User: How does this starting minibinder sit on its target, an archaeal 4Fe-4S dicluster domain-containing protein?

Target: MTFIVRPVHVERCISCFSCVFACSRRTGHVDLGHAALRIKTTPPPIAGGSGGNFVIVMCRACKEPVCLGACEYDAMKPRPGGGVIINSQKCVGCGKCADACPLSAIFIDSARQKAVVCVHCGECVEWCPHKILVKEEVGKQ

Binder: SDFYRIRERARRLMEEAGYASEREKRRLAREMIRFLERYRNSKDEDIRIMARPFYKHLLDYLNN

Predicted structure:
């Protein structure tokens, strides 16, 4: 059974960072560099928008990930169900995959020189107090 | 507001921890736990909802 995680109620976001922190904690860390999603402010508010100017940036599990083709170090492979998996031992943090992602959803951990991308584990879904994120089964809709 | 103070302190912790030694990460975690003590039983439900998971995660980090 393969799942993907996506934001569905971003208008509820209060930028509390619980999802970002939970992502880092999943692998035993507490730093931003081990988190595979970000909360960003969007400078141009959408007309009629309420609840703030925040968006959640994370991998959308592309079926044909362009980031895979951008890697020159053979550090990426397709993730079952969409998106990619990064081999940190091969990754050198060059940023070409991040530049290739149309959503800018691959992050570079500058302290360790590694690319970080969401693997859709769903930990962030469990910790969002406003239920903005959902975990969806692949192939159901 | 208390929500903003917690959010900004959490952001700083995560940023600083990225460049910190393990000893410094633990120090930052302990400082954040002390900061959160007054908020985990706040009268404001939104503040409790924010503070308690953060507090629990930091304790888990320090115990491992």
């Amino acid at each position: 059974m393969t799942f993907i995680v996506r934001p569905v109620h971003v208008e509820r976001c209060i930028s509390c960072f619980s999802c970002v922190f939970a992502c880092s904690r999943r692998t035993g860390h507490v730093d931003l560099g081990h988190a595979a999603l970000r909360i960003k402010t969007t400078p141009p508010p959408i007309a009629g928008g309420s609840g703030g100017n925040f968006v959640i940036v994370m991998c959308r599990a592309c079926k044909e990930p362009v980031c895979l083709g951008a890697c020159e170090y053979d550090a990426m492979k397709p993730r079952p169900g969409g998106g990619v998996i990064i081999n940190s031992q091969k990754c050198v943090g060059c940023g070409k995959c991040a530049d290739a992602c149309p959503l800018s959803a691959i992050f570079i951990d500058s302290a360790r020189q590694k690319a970080v991308v969401c693997v859709h584990c769903g930990e962030c879904v469990e910790w969002c107090p406003h239920k903005i994120l959902v975990k969806e089964e692949v192939g159901k809709q | 507001s208390d929500f903003y103070r917690i959010r900004e302190r959490a952001r700083r912790l995560m940023e600083e921890a990225g460049y910190a030694s393990e000893r410094e990460k633990r120090r930052l975690a302990r400082e954040m736990i002390r900061f959160l003590e007054r908020y985990r039983n706040s009268k404001d439900e939104d503040i409790r909802i924010m503070a308690r998971p953060f507090y629990k995660h930091l304790l888990d980090y320090l115990n491992n």

Model: Mainly through helices 1 and 3. On helix 1, Met14 nestles among target Val20, Phe21, Asp31 and Leu32. Helix 3 runs across target Cys16, Phe21, Arg25 and Trp127. All structures and outcomes here are computed, not measured. Each step is compared with the template, the best design so far.

User: Does Leu13Asn outperform the start?

Model: No, it is predicted to underperform. Leu13, on helix 1, only grazes target Val30. A polar amide may suit that greasy neighbour poorly, but the variant has no reliable pose to confirm this.

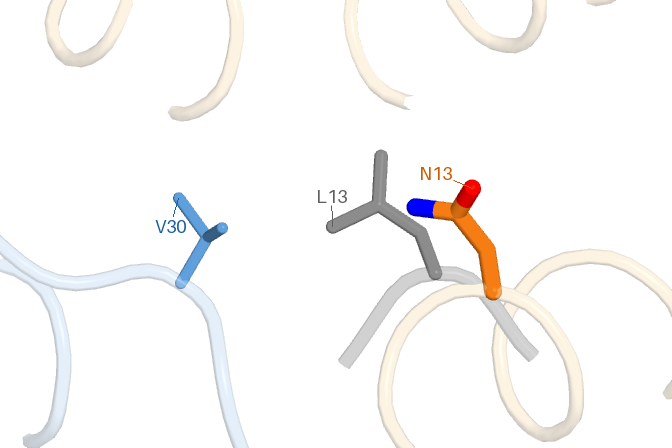
Leu13Asn beside target Val30, with the old side chain gray, the new one orange and target residues blue. Each close-up shows one of several predicted models, with close polar atoms joined by dashes; some don't hold up in repeat predictions, and the text doesn't count them.

User: Is Glu15Pro expected to increase affinity?

Model: No, a decrease is expected. Glu15 only brushes target Leu32. The new pose is uncertain, but proline lacks a backbone NH and may distort helix 1 beside Met14.

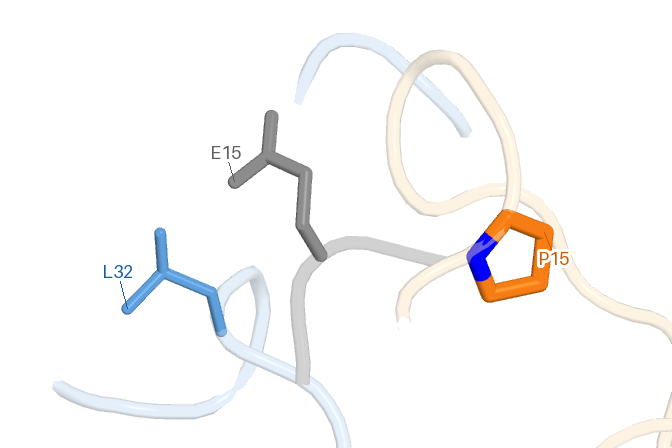
Glu15Pro near target Leu32, overlaid on the template's pose.

User: How does Ala17Met/Pro53His/His57Leu rate: helpful, harmful or neutral?

Model: Harmful, by prediction. In the template, Ala17 meets target Val30 and Asp31, Pro53 meets target Trp127, and His57 spans target Phe21, Arg25 and Trp127. The variant cannot be placed confidently, and no single replacement can be blamed.

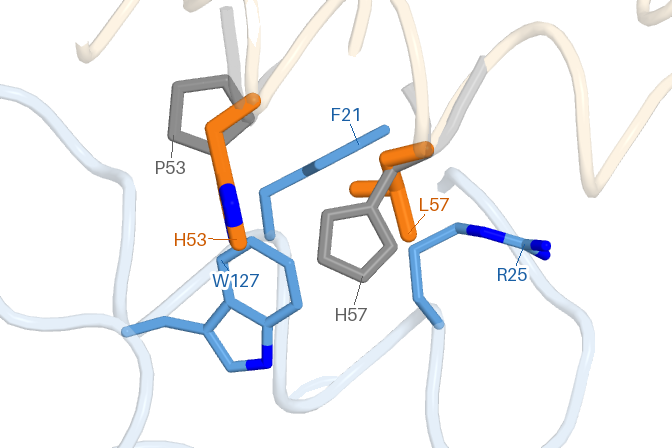
His57Leu and Pro53His overlaid on the template's pose, with target Phe21, Arg25 and Trp127.

User: Does Met14Lys beat the template?

Model: No, its predicted binding is weaker. Met14 lies against target Val20 and Phe21 and shares a backbone hydrogen bond with target Leu32. Burying a charge there is probably costly, though no dependable pose emerges.

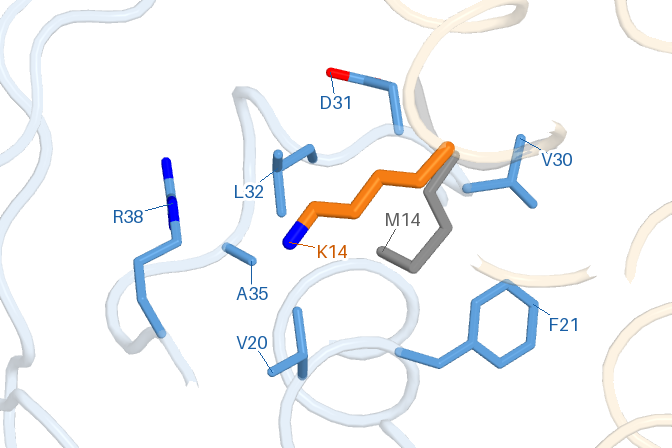
Met14Lys overlaid on the template's pose, among target Val20, Phe21, Asp31 and Leu32.

User: Should Phe54Met raise affinity?

Model: Yes, an increase is expected, and it becomes the template. Both side chains reach target Phe21 from helix 3. Binder Leu13, Lys56 and His57 gain contacts with target Phe21, Trp127 and Ala22 respectively, so flexible methionine may let its neighbours settle closer.

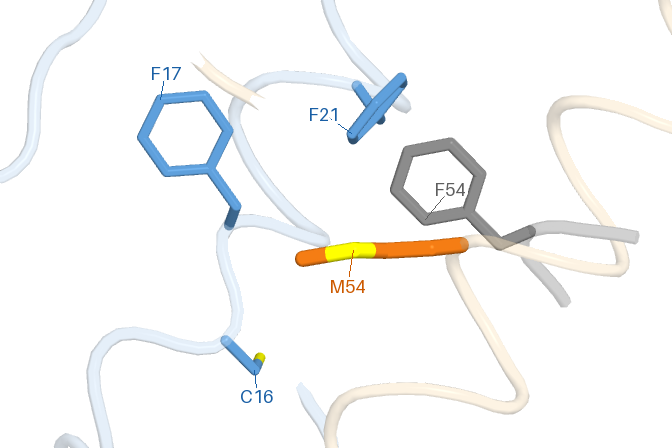
Phe54Met with target Cys16, Phe17 and Phe21.

User: How would you rate Met14Gln/His57Leu/Tyr61Phe?

Model: It is predicted to hurt badly. It alters Met14's hydrophobic seat, His57's broad contact around target Phe21, and Tyr61's contact with target Arg25 and Val30. The pose is unresolved, and this step cannot separate the effects.

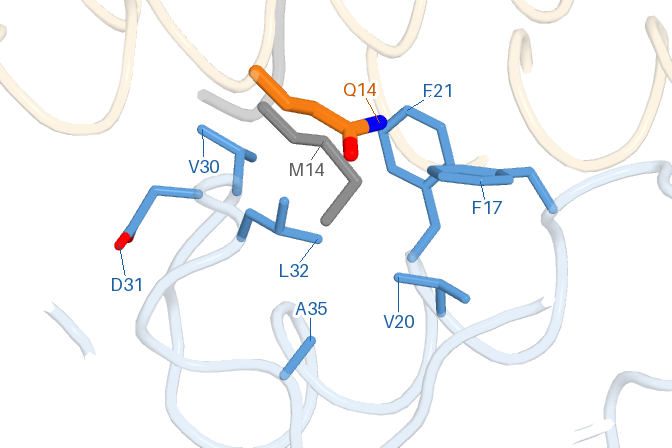
Met14Gln overlaid on the template's pose, near target Val20, Phe21, Val30 and Leu32.

User: Is Met50Tyr better than the template?

Model: No, it is modelled as worse. Met50, on helix 3, rests against target Cys16. A rigid ring may fit that loop poorly, although tyrosine's placement is uncertain.

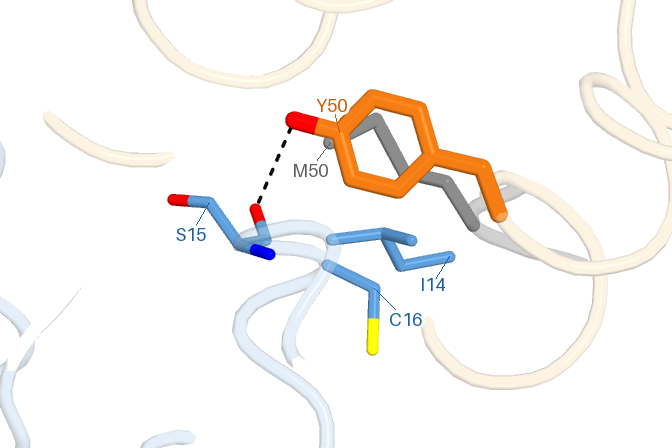
Met50Tyr with target Ile14, Ser15 and Cys16.

User: Is Met14Gln alone expected to strengthen binding?

Model: No, a large decrease is expected, with no trustworthy pose. Since lysine also loses, the patch around target Val20, Phe21 and Leu32 probably needs a nonpolar partner.

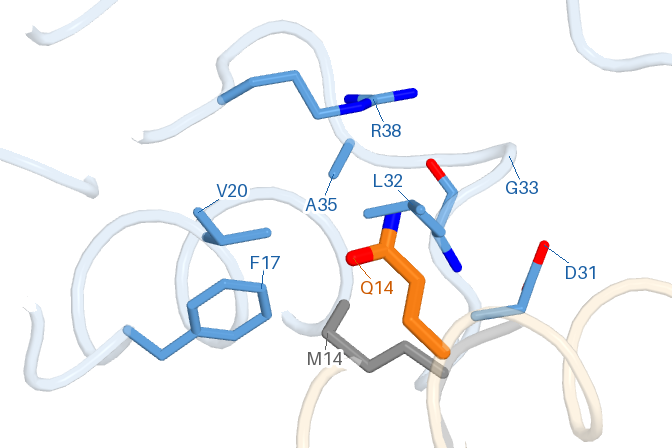
Met14Gln overlaid on the template's pose, near target Phe17, Val20, Asp31 and Leu32.

User: Does Phe3Met help, hurt or change nothing?

Model: It helps greatly in the prediction and joins Met54 in the template. Met3, early in helix 1, keeps the ring's contact with target Ile14, while binder Arg7 gains a hydrogen bond to that residue's backbone. The slimmer side chain may make room for this.

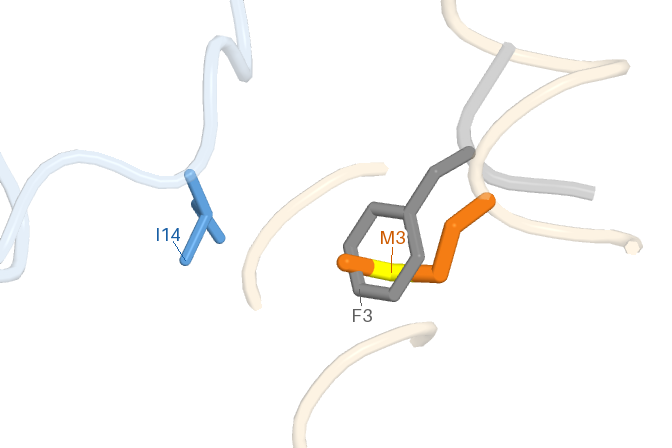
Phe3Met beside target Ile14.

User: Does Ala10Ile outperform the template?

Model: No, predicted performance is on par, so Ala10 stays. This helix 1 position trades target Phe21 for Phe17. Contacts with target Val30 grow, but binder Lys25 loses its salt bridge to target Asp31, so gains and losses may cancel.

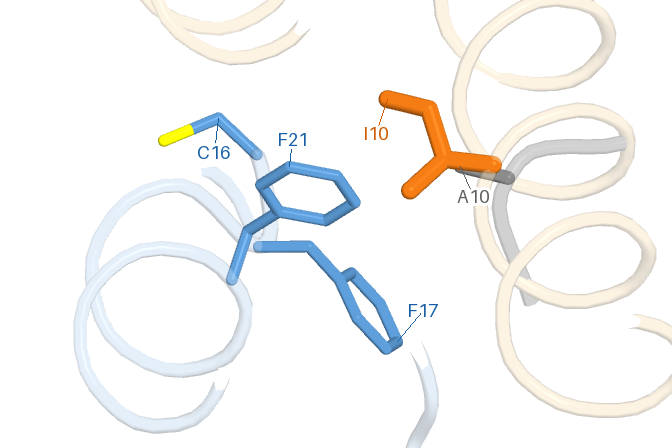
Ala10Ile with target Cys16, Phe17 and Phe21.

User: Should Arg7Met increase affinity?

Model: No, a large drop is expected. Methionine still touches target Ser15, but loses arginine's contact with target Phe17 and its hydrogen bond to the target Ile14 backbone. This loop appears to reward a long hydrogen-bond donor.

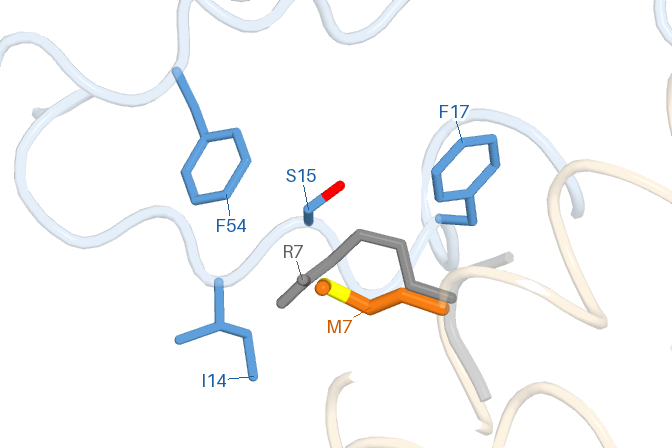
Arg7Met with the target's Ile14, Ser15, Phe17 and Phe54.

User: How does Leu13Phe rate?

Model: It is predicted to help and is carried forward. Leucine only skims target Phe21, whereas the larger ring lies against both Phe21 and Val30, plausibly filling hydrophobic space. Binder Met14 and Lys25 also gain contact with target Val30.

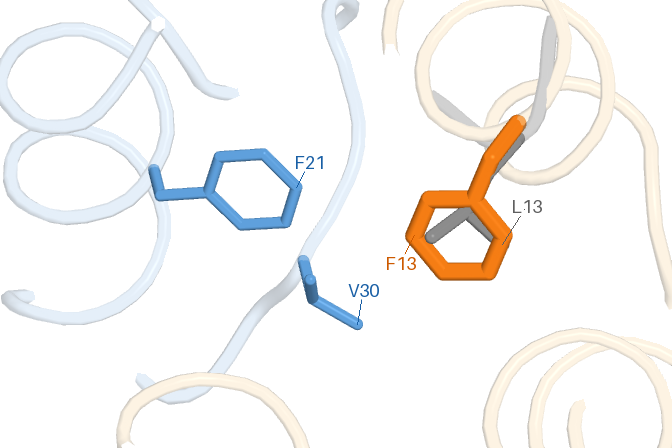
Leu13Phe with target Phe21 and Val30.

User: With Phe13 present, does Ala10Ile beat the template?

Model: No, it is predicted to underperform. Isoleucine again reaches target Phe17, and the Lys25 salt bridge again disappears. This time binder Met14 and Lys25 also lose target Val30, which may tip the balance.

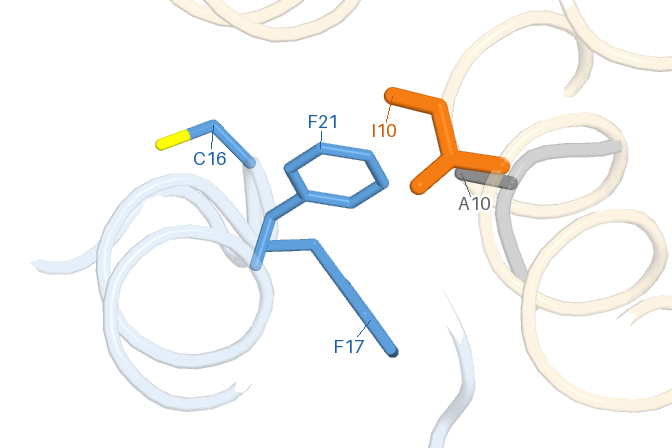
Ala10Ile beside target Cys16, Phe17 and Phe21.

User: Is Asp46Tyr expected to improve affinity?

Model: No real change is expected, so Asp46 stays. Aspartate, on helix 3, grazes target Ile14, while tyrosine lies against Ile14 and His130. Binder Met50 loses its own contact with that isoleucine, possibly offsetting the gain.

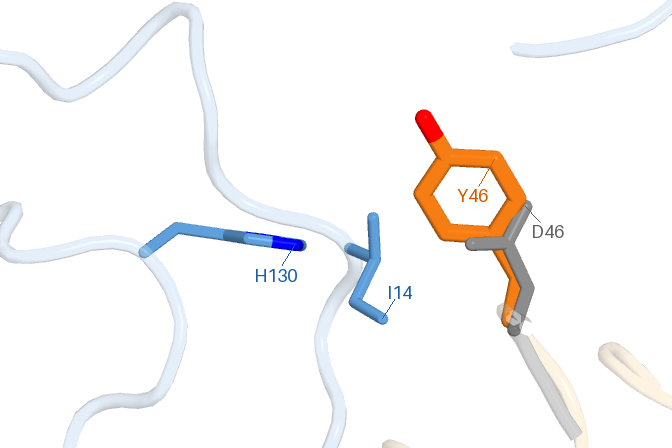
Asp46Tyr with target Ile14 and His130.

User: Is Ala10Ile/Arg11Glu/Ala29Ile helpful, harmful or neutral?

Model: Helpful, by prediction, and all three enter the template. Ile10 meets target Phe17, Glu11 keeps arginine's contact with that ring, and Ile29 on helix 2 newly brushes target Val30. Binder Met3 shifts from target Ile14 to Cys16, and Arg7's hydrogen bond moves from target Ile14 to Ser15. The contacts do not reveal which replacement is responsible.

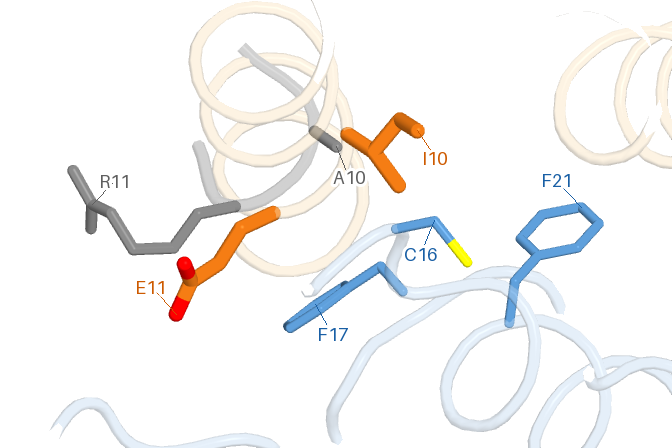
Ala10Ile and Arg11Glu with target Cys16, Phe17 and Phe21.

User: Does Tyr4Val/Ile49Leu/Leu58Ile outperform that template?

Model: No, predicted binding is far weaker. Position 4 has no lasting target contact either way. Leu49 sits more firmly on target Pro129, while Ile58 nearly loses target Phe21. That loss could matter, as could putting beta-branched residues in helices, but neither is isolated.

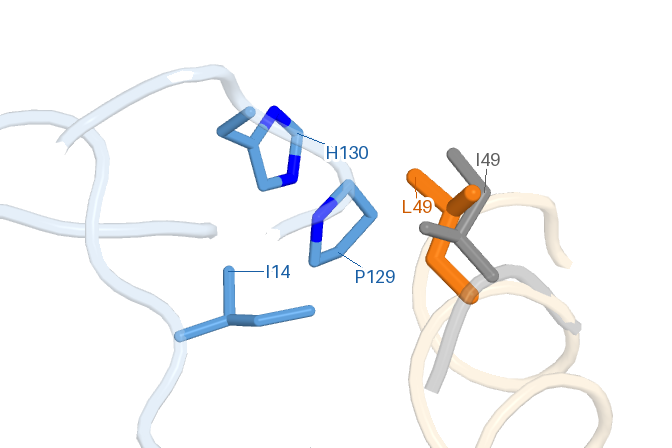
Ile49Leu near target Ile14, Pro129 and His130, with the old binder overlaid on the new pose.

User: Which design ranks best overall?

Model: The one carrying Phe3Met/Ala10Ile/Arg11Glu/Leu13Phe/Ala29Ile/Phe54Met, which has a confidently modelled interface and far better predicted binding than the start.

Its sequence: SDMYRIRERIERFMEEAGYASEREKRRLIREMIRFLERYRNSKDEDIRIMARPMYKHLLDYLNN

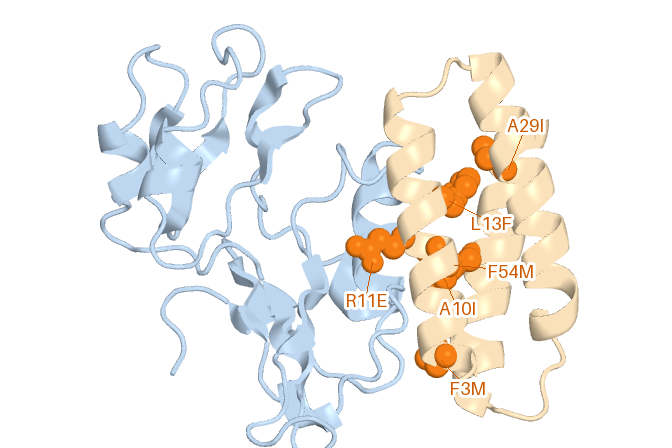
The whole final complex, with the target pale blue, the binder pale orange and side chains that differ from the start as orange spheres.

User: What does this target want from a binder?

Model: The predictions favor hydrophobic cover over target Phe17, Val20, Phe21, Val30 and Leu32. Binder Met14 is central, supported by an aromatic ring at 13, flexible methionine at 54 and leucine at 58. Along the target loop from Ile14 to Phe17, they favor methionine over the aromatics tried at binder positions 3 and 50, and a hydrogen-bonding arginine at 7.

Binder Pro53 and His57 cover target Trp127, His57 hydrogen-bonds to target Arg25, and Tyr61 meets target Val30, though these positions, like 58, are only varied in groups. Ile10 is favored only in company with Glu11 and Ile29.

The predictions argue against polar or charged replacements at 14, asparagine at 13, proline at 15 and removing the donor at 7. Added bulk, as at 46, brings no assured gain when a neighbour loses contact in exchange.